# Side-chain swaps in a minibinder against ElaA

The target was Protein ElaA.

Target sequence: MEWTCKAFADLSTIELYQILQLRAAVFVVEQHCVYQDLDGKDLKGYHLIGWHNGAAVAYTRLLPKDVSYREQSIGRVVTAQTYRALGLGRVLMEQSIEASYRLFGKNPIRIGAQQHLKRFYESLGFQQASDVYEEDGIPHIEMVKS

Starting binder sequence: DERRERLLAIARRFAEEGFEAVEEYLDELSPKERRLFYAFKMGFDDSGETREELLEDLEFAWDFLNR

Computed backbone of the complex, before any changes:
Amino acid sequence: MEWTCKAFADLSTIELYQILQLRAAVFVVEQHCVYQDLDGKDLKGYHLIGWHNGAAVAYTRLLPKDVSYREQSIGRVVTAQTYRALGLGRVLMEQSIEASYRLFGKNPIRIGAQQHLKRFYESLGFQQASDVYEEDGIPHIEMVKS
Amino acid sequence: DERRERLLAIARRFAEEGFEAVEEYLDELSPKERRLFYAFKMGFDDSGETREELLEDLEFAWDFLNR
Repeated sequence: MEWTCKAFADLSTIELYQILQLRAAVFVVEQHCVYQDLDGKDLKGYHLIGWHNGAAVAYTRLLPKDVSYREQSIGRVVTAQTYRALGLGRVLMEQSIEASYRLFGKNPIRIGAQQHLKRFYESLGFQQASDVYEEDGIPHIEMVKS
Repeated sequence: DERRERLLAIARRFAEEGFEAVEEYLDELSPKERRLFYAFKMGFDDSGETREELLEDLEFAWDFLNR
């Protein structure tokens, strides 16, 4: 597994396509979530990609302060379906936290998390920081890692 | 609520017998119900939580969205 992290402007067109293909495969096709995934924030972000055999199989979007939240943030957390039994989600988040610190400093990180993943994110040091709210047809909470 | 119990029964059957056992029944769910089922399925596939914990999360999600 190889990892890359690039600002939007440094992505090749092929890399961008593979990122968006992976996000669509997980959010729209697998999760049946109808929403506008291309929200304009990709332009302001860094794109952390996990590669296996030339394919993007893990991804997060790393945003600086004042884009989604006052805090720096991690979003668009996805792994390819065939890699989930291998614990790739935890590795992805560990890589993402470390990259976020490297890019933006060791400051609090805020995420918007699906409620059913609360315990997973708690195991990484995140704590619930909002009431439950509906987003994309399911409950969400914001969480902060200090 | 009959819709609530149907969703939970489909989710339990998925957890015990796999996706093929429930696939034909998913068309009977509303779009919101299907979204909840697929969130449950993703958690089941990915989260490391127990079946019981994931079913409790699904029950919570239903109750929250239909309050």

All structures and binding effects described here were predicted by a model, not measured in experiments.

## 1. Phenylalanine 64 to tryptophan

Swapping phenylalanine 64 to tryptophan, in binder helix 4, left predicted binding about the same. Both rings lay against the target's Val132, Tyr133, Glu134 and Pro139, so the larger indole found no new partner. Elsewhere, binder Ala39 lost contact with target Ile138. The starting design remained the current lead.

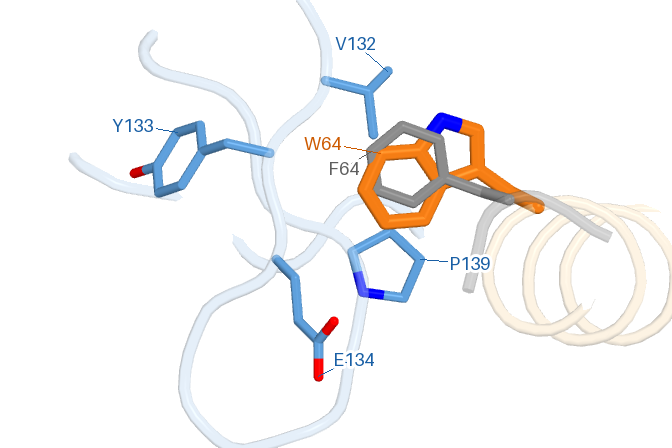
Phenylalanine 64 to tryptophan, with the old side chain gray, the new one orange, and target Val132, Tyr133, Glu134 and Pro139 blue. In every panel, a dashed line is a polar contact in that particular model; a bond that most other predictions lack is treated as absent in the text.

## 2. Phenylalanine 64 to leucine

Changing phenylalanine 64 to leucine gave a far poorer predicted binder. The model could not place this variant on the target with confidence. Leucine is hydrophobic but smaller and branched, which suggested that the target patch around Tyr133 and Pro139 needed the broad face of a ring. Phe64 stayed.

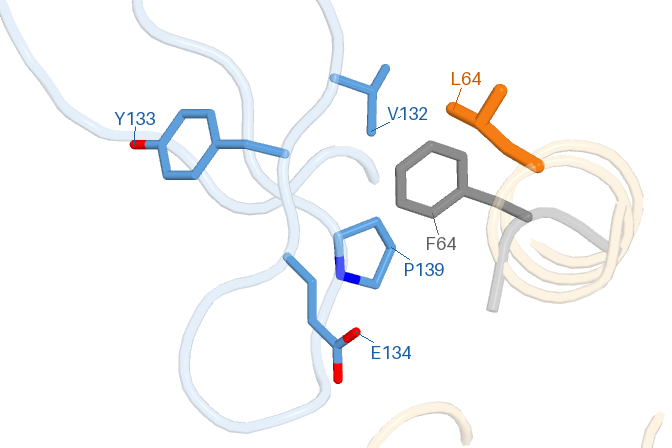
Phenylalanine 64 to leucine, beside target Val132, Tyr133, Glu134 and Pro139.

## 3. Glutamate 49 to leucine

In the loop between binder helices 3 and 4, the predicted effect of glutamate 49 to leucine was neutral. Leucine still touched target Arg119 but could not make glutamate's salt bridge, while binder Asp46 gained a hydrogen bond to target Thr79. Either the bridge was worth little or the new bond offset its loss. The swap was not kept.

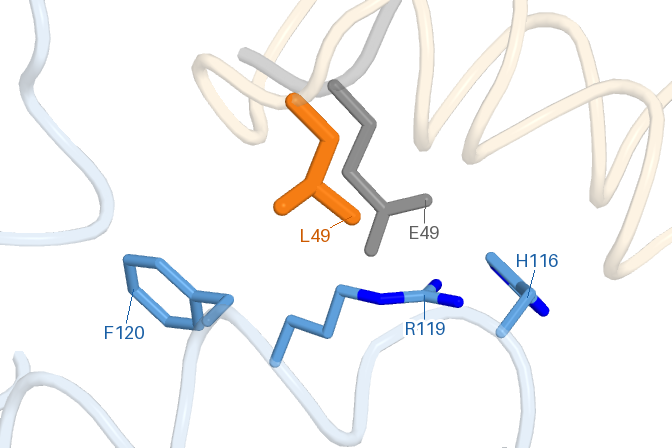
Glutamate 49 to leucine, with target His116, Arg119 and Phe120.

## 4. Serine 47 to threonine

Serine 47 to threonine, in binder helix 3, was expected to enhance affinity greatly. Serine had only grazed target Leu117, whereas threonine rested against target Phe120, probably because its extra methyl group offered the ring a nonpolar surface.

Binder Arg35, Asp46 and Leu65 also gained contacts with target His32, Thr79 and Gly137, respectively. In exchange, binder Leu36 and Ala39 left target Ile138, and Asp46 lost its salt bridge to target Arg84. This variant became the current lead.

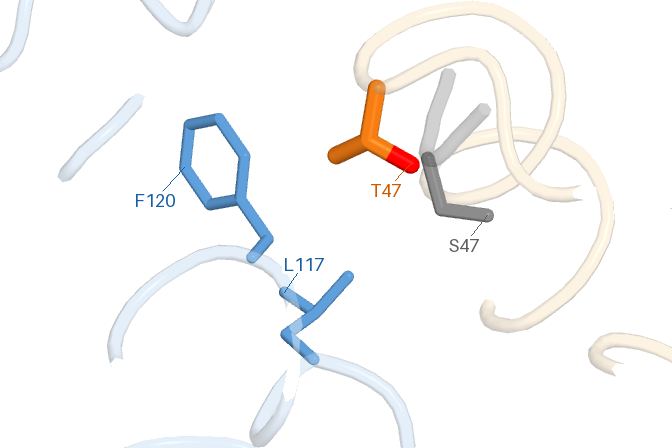
Serine 47 to threonine, with target Leu117 and Phe120.

## 5. Phenylalanine 64 to tryptophan

With Thr47 in place, phenylalanine 64 to tryptophan was disfavored by the calculation. The ring kept the same partners, so local contacts did not explain the result. Farther away, several contacts formed, but binder Arg35 lost target His32 and binder Leu65 lost target Gly137. The bulkier ring may have suited this arrangement less well than the starting one. The current lead stood.

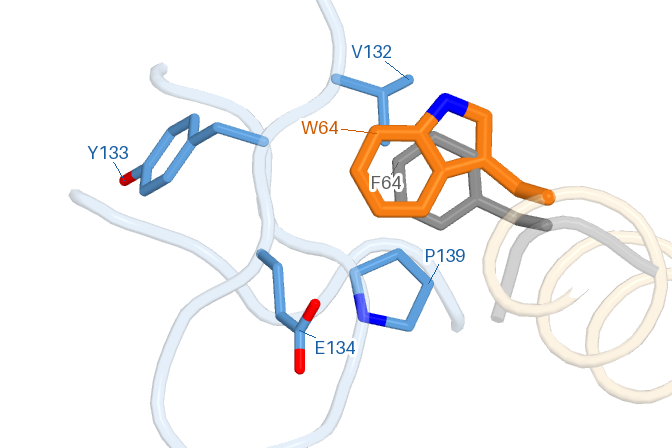
Phenylalanine 64 to tryptophan, among target Val132, Tyr133, Glu134 and Pro139.

## 6. Leucine 65 to phenylalanine

Swapping leucine 65 to phenylalanine, near the end of binder helix 4, made the design far less likely to bind, by the model. Leucine had nestled against target Glu134, Gly137 and Pro139, but the variant had no reliable placement. A rigid ring was perhaps too large to sit so near the target's backbone. Leu65 was retained.

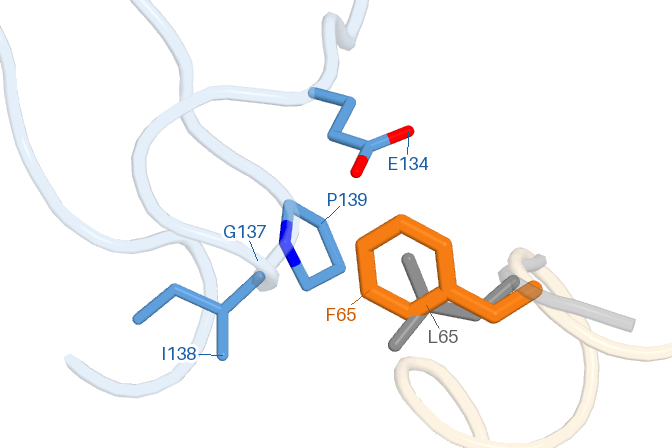
Leucine 65 to phenylalanine, with target Glu134, Gly137, Ile138 and Pro139.

## 7. Swaps at positions 35, 60 and 64

This variant combined arginine 35 to valine in binder helix 3 with phenylalanine 60 to methionine and phenylalanine 64 to aspartate in helix 4. The predicted effect was strongly negative, and it was discarded.

No dependable complex emerged. In the current lead, Arg35 had touched target Gln31, His32, Cys33 and Ile138 and hydrogen-bonded to the backbone of target Asp136, while Phe60 had covered target Gln115 and Val132. Replacing the Phe64 ring with a small, charged group was a plausible cause, but the swaps could not be judged separately.

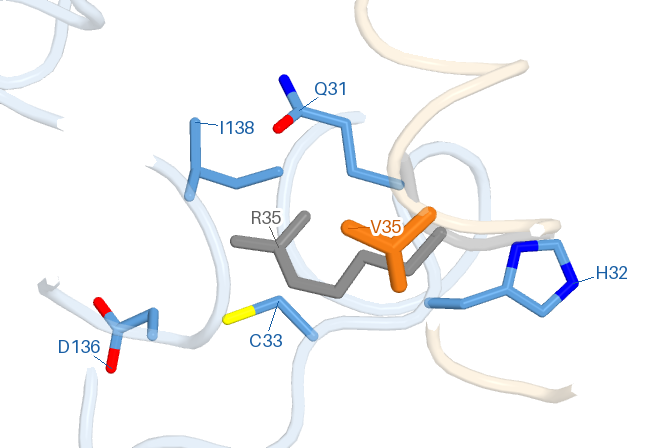
Arginine 35 to valine, overlaid on the earlier design's pose, with target Gln31, His32, Cys33, Asp136 and Ile138.

## 8. Glutamate 49 to histidine

The binder loop swap of glutamate 49 to histidine was expected to reduce affinity. In the current lead, glutamate only brushed target His116, whereas histidine lay against target Arg119 and Phe120. Binder Leu36 and Ala39 gained contacts too, so the contacts offered no clear reason for the decline. Glu49 stayed.

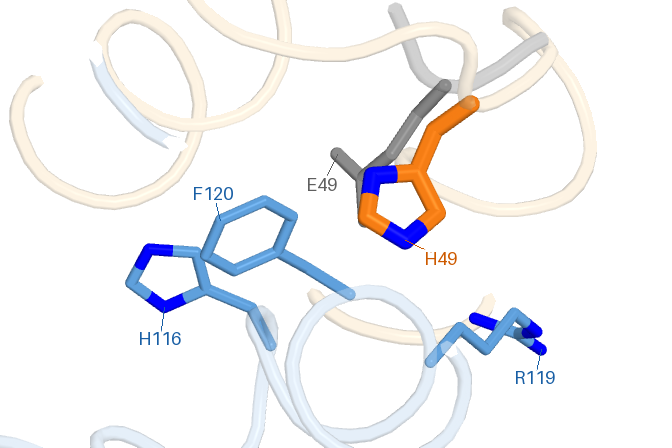
Glutamate 49 to histidine, near target His116, Arg119 and Phe120.

## 9. Aspartate 45 to glutamate

Changing aspartate 45 to glutamate, in binder helix 3, produced a better predicted binder. Aspartate had simply touched target Arg84, while glutamate, longer by a methylene group, formed a salt bridge with it. That attraction apparently outweighed the approach to the negatively charged target Glu30. Binder Ala39 also regained target Ile138, and binder Arg35 lost target His32. The swap joined Thr47 in the current lead.

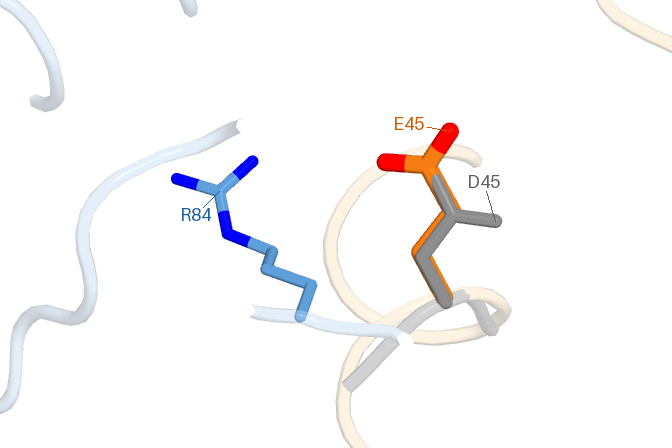
Aspartate 45 to glutamate, with target Arg84.

## 10. Threonine 47 to glutamate

The calculation strongly disfavored threonine 47 to glutamate. The new side chain kept contact with target Phe120 and also reached target Leu117, while binder Phe40 lost target His116. Leucine and phenylalanine offer a carboxylate little to replace the water it sheds, so placing a charge against them was probably costly. Thr47 was kept.

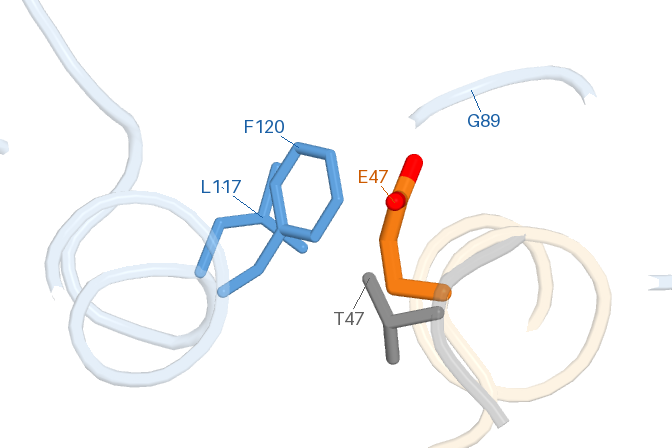
Threonine 47 to glutamate, with target Gly89, Leu117 and Phe120.

## 11. Arginine 35 to tyrosine

Arginine 35 to tyrosine gave a much poorer predicted binder. Arginine had lain along target Cys33 and Ile138, hydrogen-bonding to target Gln31 and the Asp136 backbone. With tyrosine, the model found no convincing binding arrangement, possibly because a stiff ring could not follow the path of a slender, flexible chain. The current lead was unchanged.

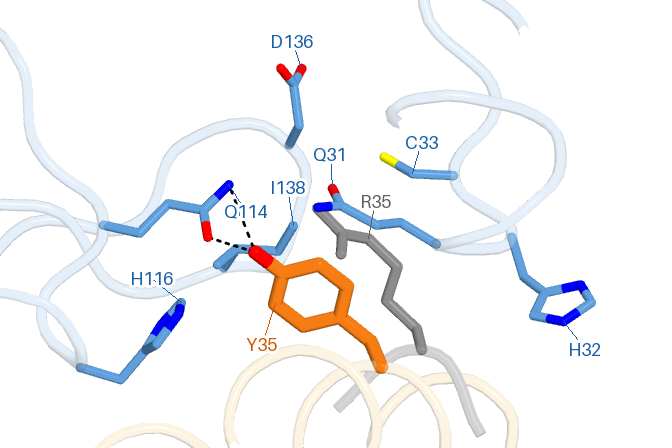
Arginine 35 to tyrosine, with target residues including Gln31, Cys33, Asp136 and Ile138.

## 12. Methionine 42 to arginine

After a swap of methionine 42 to arginine, in binder helix 3, the design was about as likely to bind, by the model. Methionine had touched target Val26, Gln31 and Arg84. Arginine kept those neighbours and made hydrogen bonds to Gln31 and the backbone of target Val77, but brought a positive charge near Arg84. That repulsion, with binder Arg35 losing its links to target Gln31 and Ile138, may have cancelled the gains. Met42 stayed.

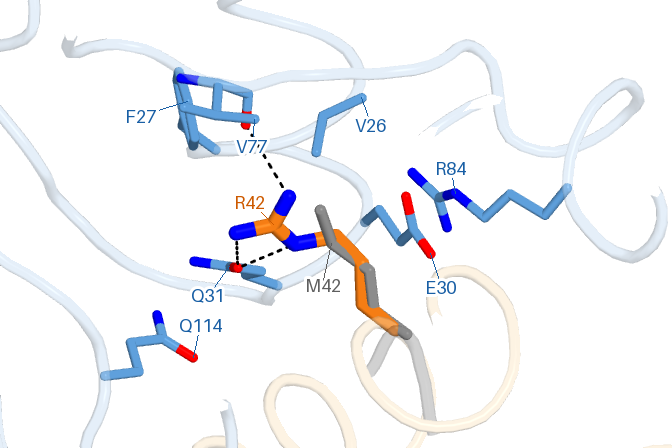
Methionine 42 to arginine, with target residues including Val26, Gln31, Val77 and Arg84.

## 13. Phenylalanine 64 to methionine

Phenylalanine 64 to methionine was expected to reduce affinity sharply. Methionine still reached target Val132 and Pro139 but lost Tyr133 and Glu134. Together with the leucine and tryptophan variants, this suggested that the patch needed aromatic breadth, with phenylalanine the closest fit. The swap was dropped.

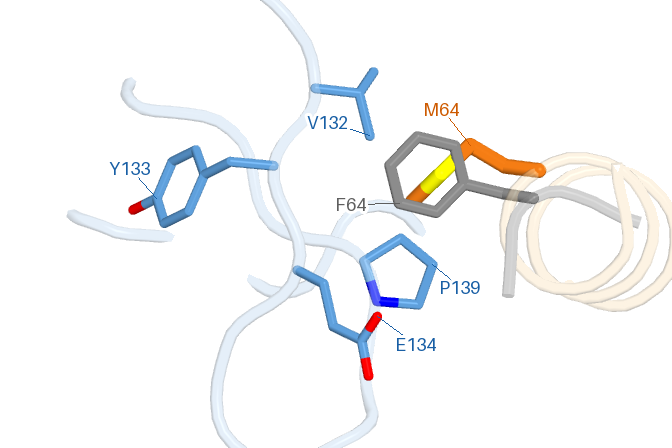
Phenylalanine 64 to methionine, beside target Val132, Tyr133, Glu134 and Pro139.

## 14. Swaps at positions 38, 39 and 40

Tyrosine 38 to glutamate, alanine 39 to valine and phenylalanine 40 to tyrosine, made together in binder helix 3, were favored by the calculation. Glu38 kept target His32 but gave up Gln31. Val39 touched target Gln31 and His116 as well as alanine's partner, Ile138, and Tyr40 added target Ile138 to the existing His116 contact.

Nearby, binder Arg34 and Arg35 met target His32, and Arg35's hydrogen bond to Gln31 moved to that residue's backbone. Fuller packing around His116 and Ile138 may have helped, though no swap could be credited alone. All three passed into the current lead.

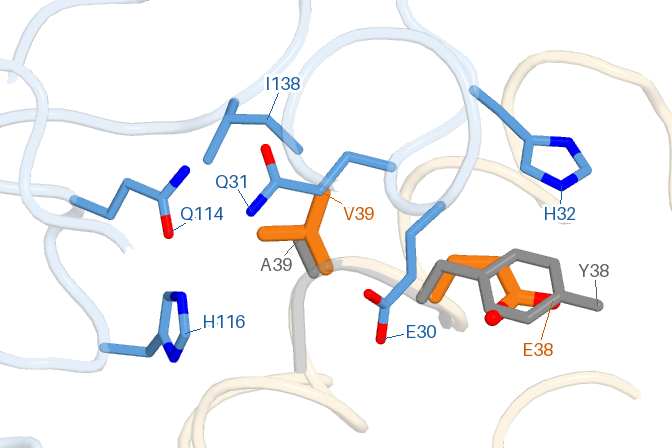
Alanine 39 to valine and tyrosine 38 to glutamate, with target residues including Gln31, His32, His116 and Ile138.

## 15. Glutamate 49 to histidine

On this background, glutamate 49 to histidine had a negative predicted effect. Glutamate had formed a salt bridge with target Arg119, whereas histidine only skimmed target His116, Arg119 and Phe120. The lost bridge was unlikely to be the whole reason, since leucine had removed it without penalty and histidine had also been disfavored when there was none to lose. Glu49 was retained.

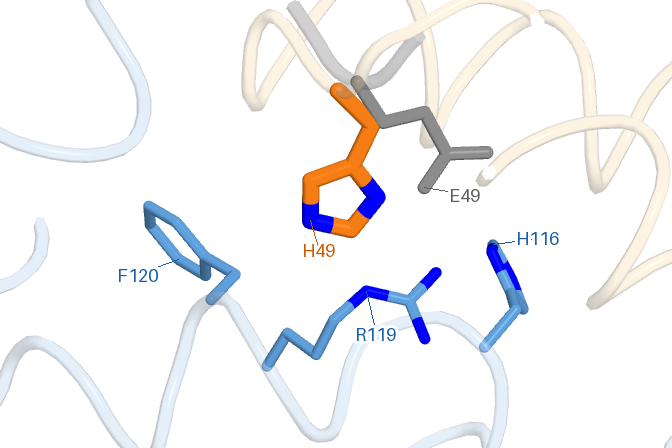
Glutamate 49 to histidine, with target His116, Arg119 and Phe120.

## 16. Leucine 65 to glutamine

The variant carrying leucine 65 to glutamine was less likely to bind, by the model. Leucine's packing against target Glu134, Gly137 and Pro139 gave way to a hydrogen bond with the Gly137 backbone. Binder Glu45 and Phe60 gained contacts, but binder Val39 lost target His116. The polar bond seemed a poor exchange for a snug nonpolar fit, and Leu65 stayed.

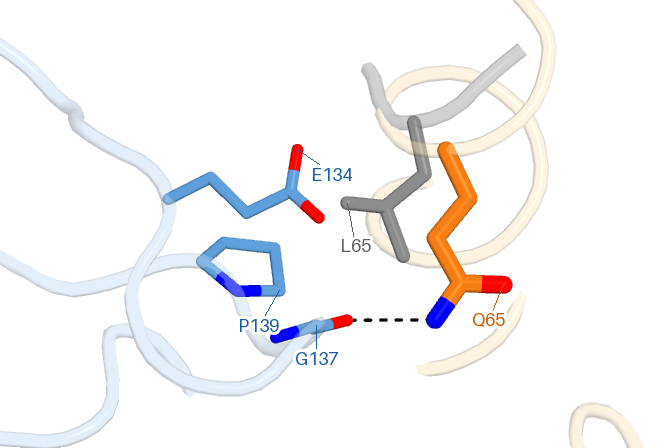
Leucine 65 to glutamine, with target Glu134, Gly137 and Pro139.

## 17. Arginine 35 to glutamate

Swapping arginine 35 to glutamate left expected affinity essentially unchanged. Glutamate lost the hydrogen bonds to the backbones of target Gln31 and Asp136 but still lay along His32, Cys33 and Ile138. Binder Arg34 gained a hydrogen bond to target His32, and binder Glu38 met target Gln31, perhaps compensating. Given the tyrosine result, shape seemed to matter more here than charge. The swap was not adopted.

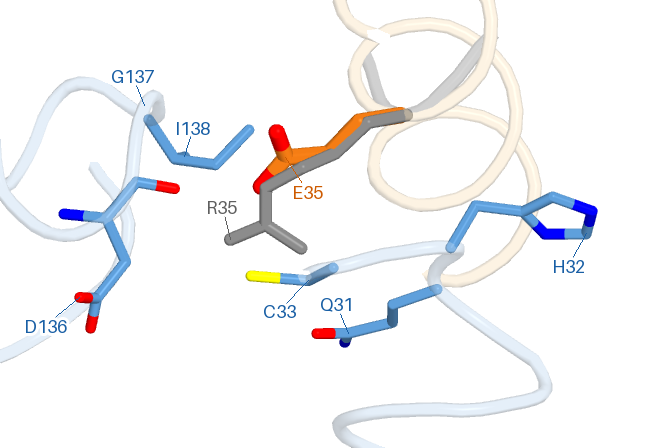
Arginine 35 to glutamate, with target residues including Gln31, His32, Cys33, Asp136 and Ile138.

## The resulting design and what the predictions favored

The best design was variant 14, a far better predicted binder than the start. It carried Glu38, Val39, Tyr40, Glu45 and Thr47.

Final binder sequence: DERRERLLAIARRFAEEGFEAVEEYLDELSPKERRLFEVYKMGFEDTGETREELLEDLEFAWDFLNR

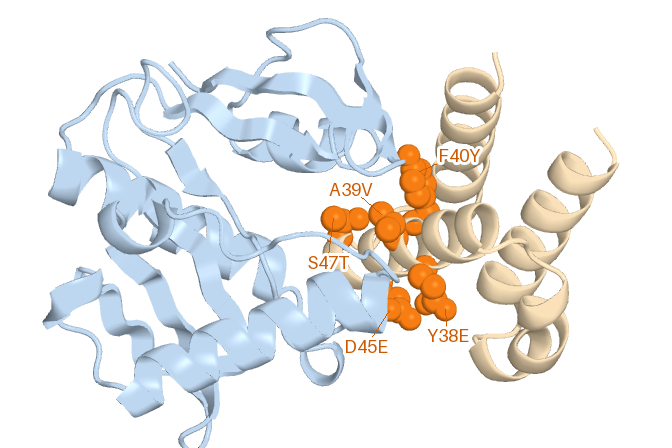
The final complex, with the target pale blue, the binder pale orange and side chains that differ from the start as orange spheres.

In binder helix 4, the predictions favored closely fitted nonpolar side chains against the target stretch from Val132 to Pro139. Position 64 did best with phenylalanine: leucine and methionine were strongly disfavored, and tryptophan was neutral at best. Position 65 preferred leucine to either a phenyl ring or a polar amide.

In helix 3, they favored small, uncharged threonine at 47 against target Phe120, the source of the largest predicted gain. Glutamate was preferred to aspartate at 45, although its salt bridge to target Arg84 did not persist in the final complex. Glu38, Val39 and Tyr40 were favored as a group around target Gln31, His32, His116 and Ile138, and position 35 accepted a long, flexible chain of either charge.

Binder Glu49, Glu53 and Asp57 all finished in salt bridges with target Arg119, but only position 49 was varied, and it had tolerated leucine in the starting design. The choices to avoid, by the model, were histidine at 49, glutamate at 47, tyrosine at 35 and any swap that gave up the close packing at 64 and 65, even in return for a hydrogen bond.